Edits to an antibody Fv against a Caudovirales tail fiber assembly protein

The binder covers a helical surface and nearby proline-rich loops on a Caudovirales tail fiber assembly protein from Morganellaceae. All structures and binding outcomes here are computational predictions, not measured results.

Target: MPPIGKILSSGEDGLPCWEDPPPPTKEELISIAEIQRKQFISLANKEITPLADAVELDIATDEETLLFKEWKKYRVMLNRVDTSKAPGIDWPIQPLS

Starting design: VH: EVQLQESGPGLVKPGGSLSLSCAASGFTFSSYGMSWVRQTPERGLEWVAYISYDGSGSYAPSTVKGRFTVSRDNAKNTLYLQMNSLTSEDTAVYYCAAVSFSMGFAPAYWGQGTLVTVSS VL: DIQMTQSPASLSASVGDRVTITCRASENISVFLAWYQQKPGKSPKLLVYNVILLEEGVPSRFSGSGSGTDFSLTISSLQPEDFATYYCQHTLDWPWTFGSGTKLEIK

Computed backbone of the complex, before any changes:
Amino acid sequence: MPPIGKILSSGEDGLPCWEDPPPPTKEELISIAEIQRKQFISLANKEITPLADAVELDIATDEETLLFKEWKKYRVMLNRVDTSKAPGIDWPIQPLS
Amino acid sequence: EVQLQESGPGLVKPGGSLSLSCAASGFTFSSYGMSWVRQTPERGLEWVAYISYDGSGSYAPSTVKGRFTVSRDNAKNTLYLQMNSLTSEDTAVYYCAAVSFSMGFAPAYWGQGTLVTVSS
Amino acid sequence: DIQMTQSPASLSASVGDRVTITCRASENISVFLAWYQQKPGKSPKLLVYNVILLEEGVPSRFSGSGSGTDFSLTISSLQPEDFATYYCQHTLDWPWTFGSGTKLEIK
């Protein structure tokens, strides 16, 4: 995309003043969505690991057990996200901490 | 360490022109889109230019469209802003910022800012 | 253009308080939402990107939440260095716009 000459409303210095930036292409939006999904999955993995240890050792509190299930559900839903629908993806909502 | 440094402050009369530059170091400049953002106490933060990582595309909002032109020289790790037909409403601190696609186009690294004053 | 409405405009709180700042977009912005901290005389600092992800070096007392149009930033236990102005920003579509800021002051 880029610019400008002298015109009355712009006062420009000889370049075409008008560069409309391209919107991100569909391919770029899909690529960003794939990165975002990977980032959300990475966060979910970090949250799940200590909860899974507590559950496996049978020392999890009721709160920890619930949160473990909610974070695993979130991770499942993230893996099912169709990034080809970017930018209009219905992202799953992270569990409340 | 990541550094972005804008050219020094400028004083310009209404109707005049000013060129800003921003020198980048400590990261791969050609991998980042770059942006200019300005700030006043009255209007807060206002995005005023973006240019893609390879310079193939650029944008400015309607408030400065046709008067401001953003460019970059990836060989020199430098971002530029050409400002023409300036008015007192363009008085602000101007920041350059590196934009990260992986952070959802968030301006992630910011310069220290440079004051542009447009006054008769 | 997509408008970002922050509330409150200012907030007084004590060290140790839990505070929440909200941001509403006039249109669905998906997860293209960032939060910034700015101290007087300094440039903005990215705190949170993609709604919920903390930038490197940001303390874990900060958290972001929301999606679509309604977003919040929470500080779970306020520290002296957290007194600053906070801005949200969307980056879904042109023009990118910022909220008007929330000034967080010591009570």

Numbering is sequential along each chain. Binder residues are marked heavy or light, and all others belong to the target. At the start, heavy F101, heavy F105 and light F32 lie against I32, while light CDR-L1 and CDR-L2 cover Q36, Q39, F40, L43 and W91. Heavy Y59 and light W94 meet P21. The starting design is the first lead.

1. For S to L at heavy position 58, the model expects binding to hold about level. The serine in CDR-H2 only grazes E19, whereas the leucine rests against L8, P16 and W18 in a shifted pose. This added nonpolar contact brings no evident benefit, and the edit is not kept.

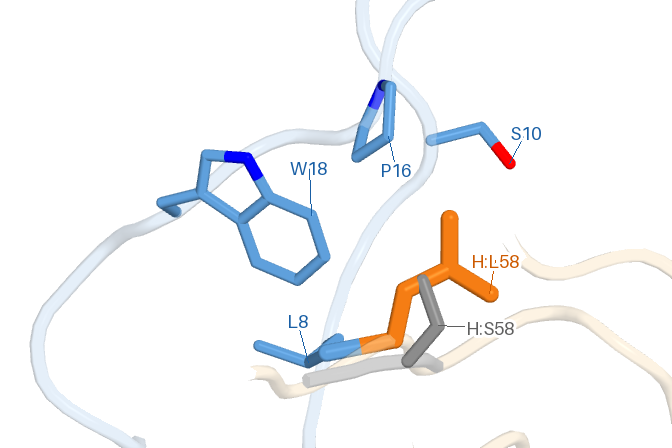
Heavy S to L at position 58 near target L8, P16 and W18, with the old binder laid onto the new pose; close-ups show old side chains gray, new ones orange and target residues blue. In every panel, a dashed line is a polar contact in that particular model; the description keeps to bonds found in a majority of the models.

2. With V to Y at light position 31, the model predicts greatly impaired binding. The valine in CDR-L1 sits against aromatic F40 and W91, but the mutant cannot be placed reliably on the target. A tyrosine ring is probably too large for this space.

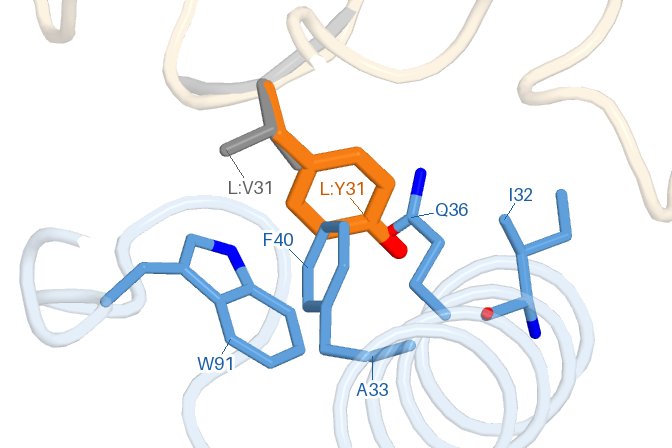
Light V to Y at position 31, laid onto the earlier pose, near target Q36, F40 and W91.

3. The mutant with D to E at light position 93 is predicted to bind more strongly. The aspartate in CDR-L3 has no stable contact, while the longer glutamate just reaches M1 and the binder repositions. Extra reach may help, but so faint a contact hardly explains the gain. This mutant becomes the current lead.

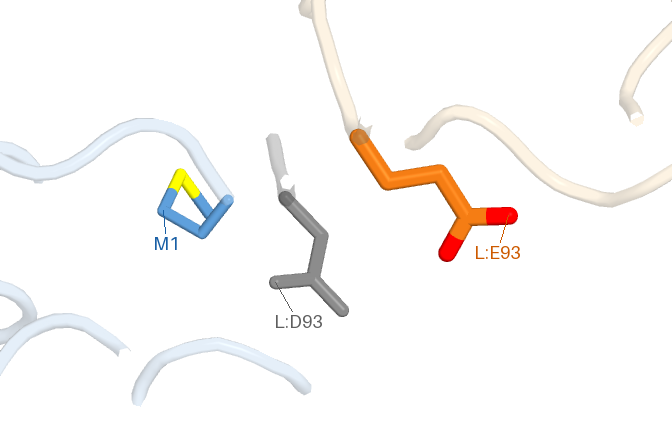
Light D to E at position 93, with target M1.

4. According to the prediction, V to G at light position 31 leaves binding far worse than in the current lead. Glycine removes the side chain that meets F40 and W91, and no dependable pose results. Since tyrosine also fares badly, the site seems to need a compact nonpolar group.

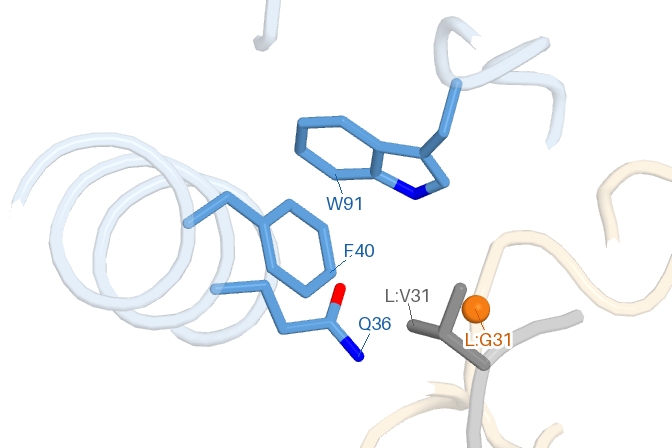
Light V to G at position 31, with target Q36, F40 and W91.

5. For G to S at heavy position 104, the model expects binding to fall sharply. This CDR-H3 glycine skims Q36, and with serine the binder's placement becomes uncertain. There may be no room for a side chain, or the loop may need a backbone shape that favors glycine.

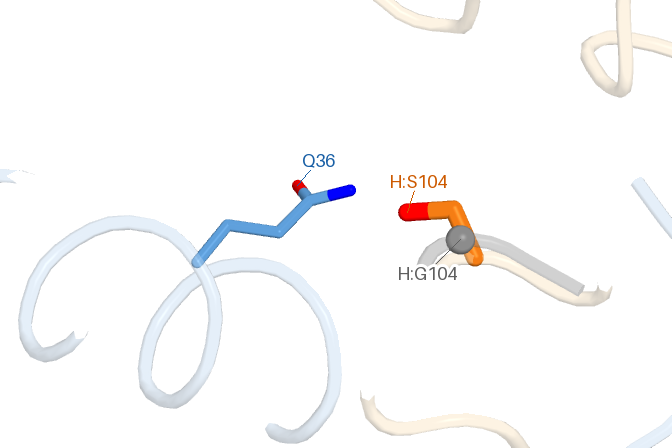
Heavy G to S at position 104, laid onto the earlier pose, beside target Q36.

6. The model's output for E to V at light position 93 is impaired binding. The faint contact with M1 disappears, and the pose changes so that heavy Y53 gains contact with P3, without making up the loss. Both aspartate and valine are shorter than glutamate, which is consistent with reach mattering here.

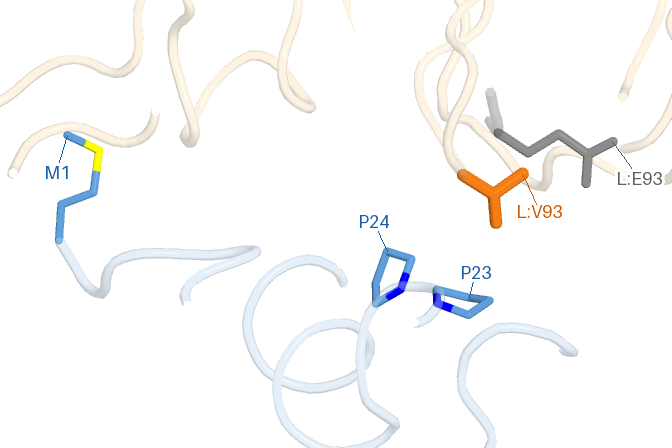
Light E to V at position 93, with target M1, P23 and P24.

7. The mutant with Y to H at light position 49 is predicted to bind far more weakly. This framework tyrosine only brushes Q39, yet the histidine mutant has no reliable pose. That contact does not explain the loss, though the larger ring may support the neighboring loops.

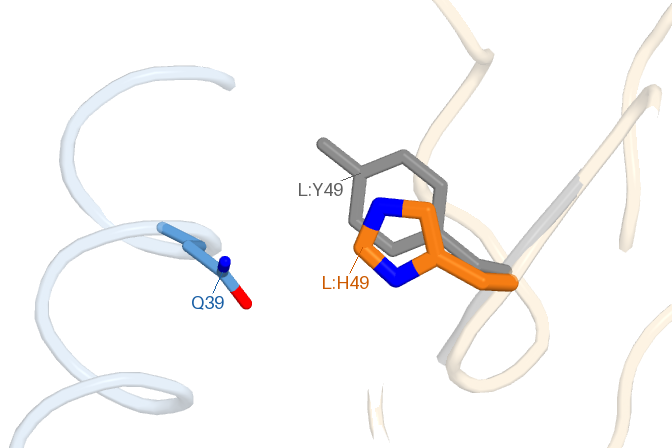
Light Y to H at position 49, laid onto the earlier pose, beside target Q39.

8. According to the prediction, S to E at heavy position 56 makes binding much worse than in the current lead. The CDR-H2 serine lies against K6 and hydrogen bonds to its backbone, while the mutant finds no trustworthy placement. Glutamate might be expected to suit a lysine, but it probably cannot replace a short hydroxyl so near the backbone.

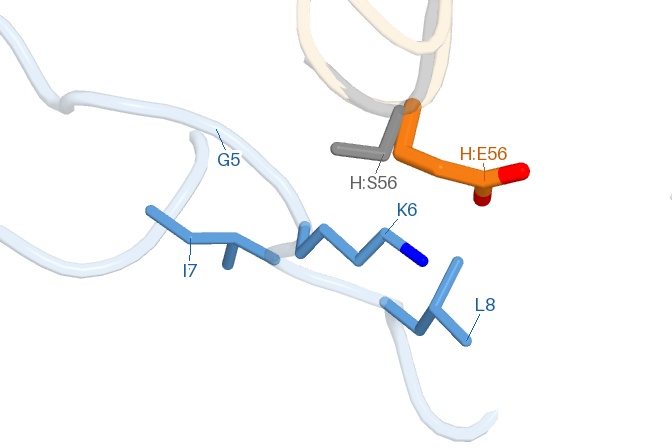
Heavy S to E at position 56, laid onto the earlier pose, near target G5, K6 and I7.

9. For W to Y at light position 94, the model expects binding to stay about the same. In the current lead this CDR-L3 tryptophan lies against P2 and P3, and the tyrosine meets P21 instead as the binder moves. Either ring appears able to find a proline surface, and tryptophan is retained.

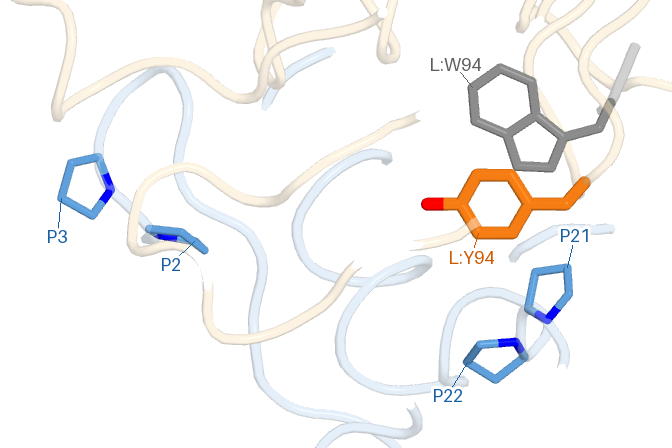
Light W to Y at position 94, with target P2, P3, P21 and P22.

10. With G to N at heavy position 104, the model predicts severely impaired binding. The glycine's slight contact with Q36 again gives way to an uncertain pose. Serine and asparagine can both form hydrogen bonds, so their shared result suggests that space or loop shape matters more.

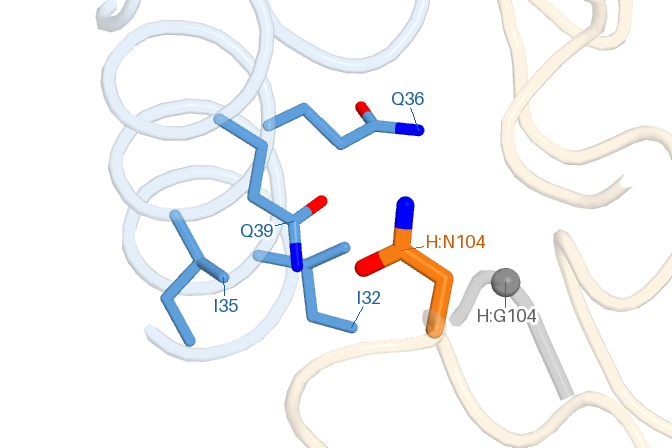
Heavy G to N at position 104, with target I32, I35, Q36 and Q39.

11. The mutant with Y to F at heavy position 53 is predicted to bind much as before. The CDR-H2 tyrosine rests on I4, G5 and K6, whereas the phenylalanine has no persistent contact in an altered pose. Those contacts appear dispensable, and the current lead is unchanged.

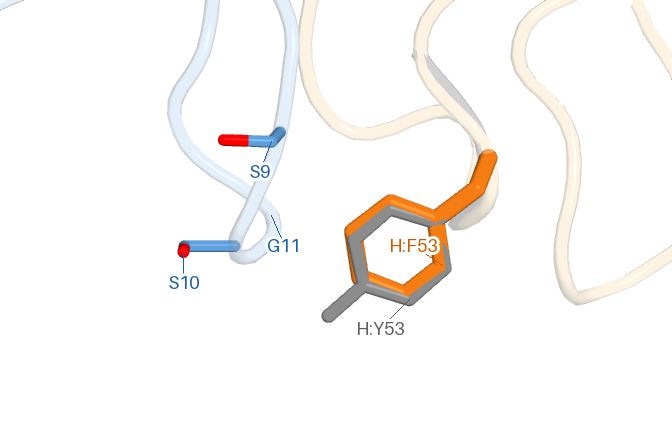
Heavy Y to F at position 53, with the old binder laid onto the new pose, near target S9, S10 and G11.

12. According to the prediction, L to D at light position 92 puts binding far below that of the current lead. The leucine forms a backbone-to-backbone hydrogen bond with M1, and the mutant cannot be positioned with confidence. Aspartate could make the same bond, so the likelier cause is the swap of a nonpolar side chain for a charge in CDR-L3.

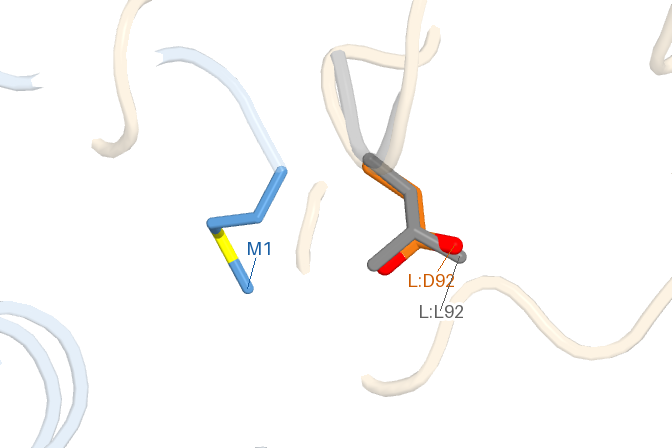
Light L to D at position 92, laid onto the earlier pose, beside target M1.

13. For Y to Q at heavy position 53, N to T at light position 50 and L to V at light position 53 together, the model expects binding to drop steeply. In the current lead, heavy Y53 meets I4, G5 and K6, light N50 hydrogen bonds to Q36 and Q39, and light L53 covers Q39, F40 and L43. No credible pose remains. The shorter, branched light-chain replacements may fit the helix poorly, but no single edit can be blamed.

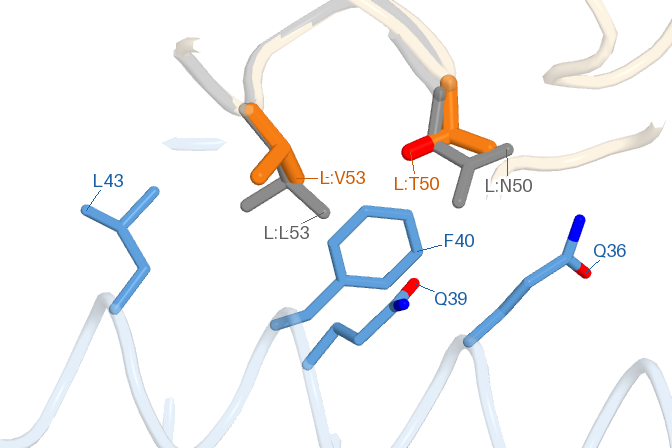
Light N to T at position 50 and L to V at position 53, laid onto the earlier pose, with target Q36, Q39, F40 and L43.

14. The model's output for F to L at light position 32 is improved binding. The CDR-L1 phenylalanine presses against M1 and I32, whereas leucine makes only glancing contact with L29, I32 and Q36. In the new pose, heavy Y50 and heavy Y59 gain P23, heavy F101 trades I4 for E28, and heavy K65 loses its salt bridge to D20. The smaller side chain may let the binder settle better against the helix and prolines. This mutant becomes the current lead.

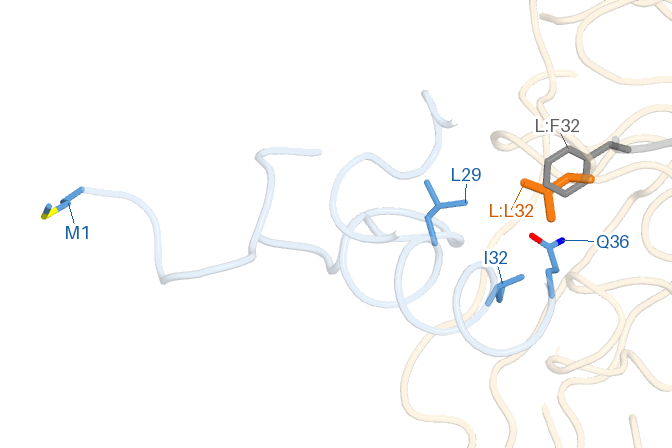
Light F to L at position 32, with target M1, L29, I32 and Q36.

15. The mutant combining S to D at heavy position 102, L to I at light position 32 and E to D at light position 93 is predicted to bind more weakly. Heavy D102 keeps the serine's contact with I35 and backbone hydrogen bond to Q39. Light I32 still skirts L29 and Q36 but loses target I32, and light D93 grazes P24 as the glutamate does. Light W96 even gains a hydrogen bond to the P23 backbone. These small changes do not explain the decline or single out an edit.

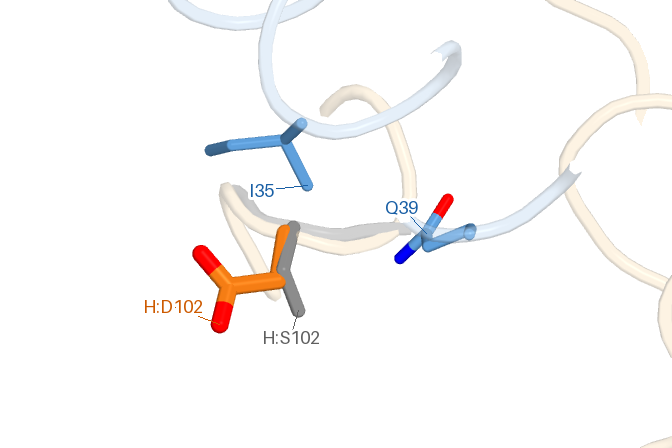
Heavy S to D at position 102, with target I35 and Q39.

16. According to the prediction, the mutant with Y to K at heavy position 53, V to A at light position 51 and T to S at light position 91 binds better than the current lead. The first two positions have no lasting target contact before or after, and the third stays at the edge of P24. The benefit may be indirect, as the contacts do not account for it. All three edits are carried forward, with none credited alone.

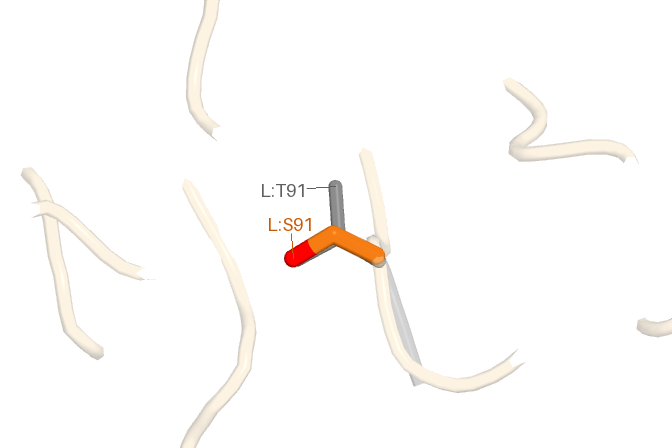
Light T to S at position 91, with no target residue close enough to be drawn.

17. For F to W at heavy position 101, V to H at light position 31 and I to Y at light position 52 together, the model expects binding to fall greatly. In the current lead, heavy F101 fits against E28, S31, I32 and I35, light V31 against Q36, F40 and W91, and light I52 against F40 and Q94. The mutant has no dependable pose. Every replacement is bulkier, so crowding is plausible, though the edits' separate effects are unknown.

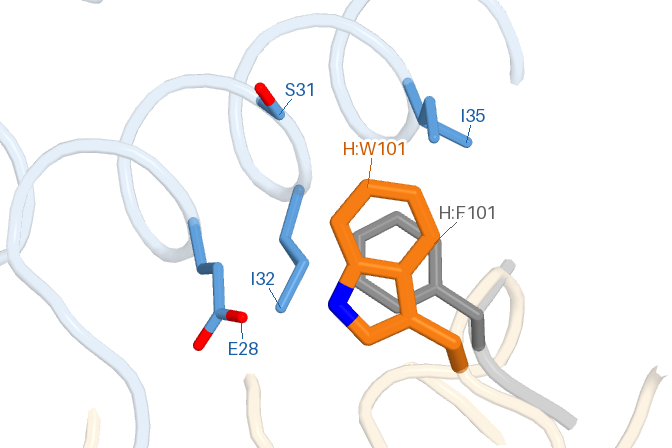
Heavy F to W at position 101, with target E28, S31, I32 and I35.

The best design overall is mutant 16, which has a confidently modelled interface and is predicted to bind far better than the start. It carries heavy K53 and light L32, A51, S91 and E93.

Final design: VH: EVQLQESGPGLVKPGGSLSLSCAASGFTFSSYGMSWVRQTPERGLEWVAYISKDGSGSYAPSTVKGRFTVSRDNAKNTLYLQMNSLTSEDTAVYYCAAVSFSMGFAPAYWGQGTLVTVSS VL: DIQMTQSPASLSASVGDRVTITCRASENISVLLAWYQQKPGKSPKLLVYNAILLEEGVPSRFSGSGSGTDFSLTISSLQPEDFATYYCQHSLEWPWTFGSGTKLEIK

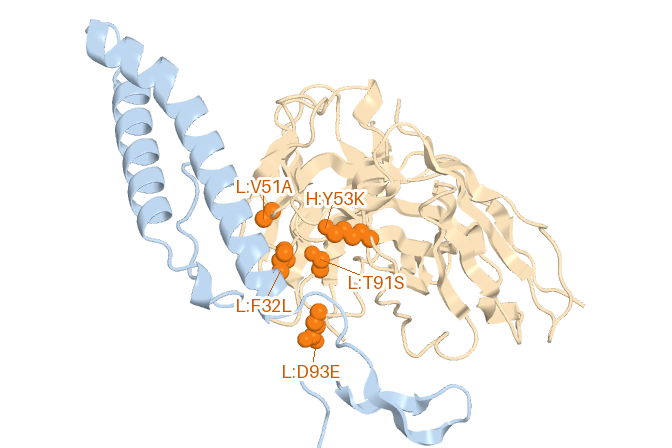
The final complex, with the target pale blue, the binder pale orange and side chains that differ from the start as orange spheres.

The predictions favor close nonpolar cover of the target's helical surface, supported by hydrogen bonds. Heavy F101 and heavy F105 set aromatic rings against E28 and I32, while light V31, I52 and L53 supply aliphatic side chains around F40. The amide of light N50 bonds to Q36 and Q39, heavy S102 makes a backbone bond to Q39, and light S30 bonds to W91. The prolines from P21 to P24 are met by the rings of heavy Y50, Y59 and F105 and light W94 and W96.

The model also prefers leucine to phenylalanine at light 32, and glutamate to aspartate or valine at light 93. It favors keeping glycine at heavy 104 and tyrosine at light 49, despite their slight contacts. The edits to avoid are a much larger or smaller residue at light 31, and an acid at light 92 or heavy 56, both tested before the pose change in mutant 14. Added contact alone, as at heavy 58, does not ensure stronger predicted binding.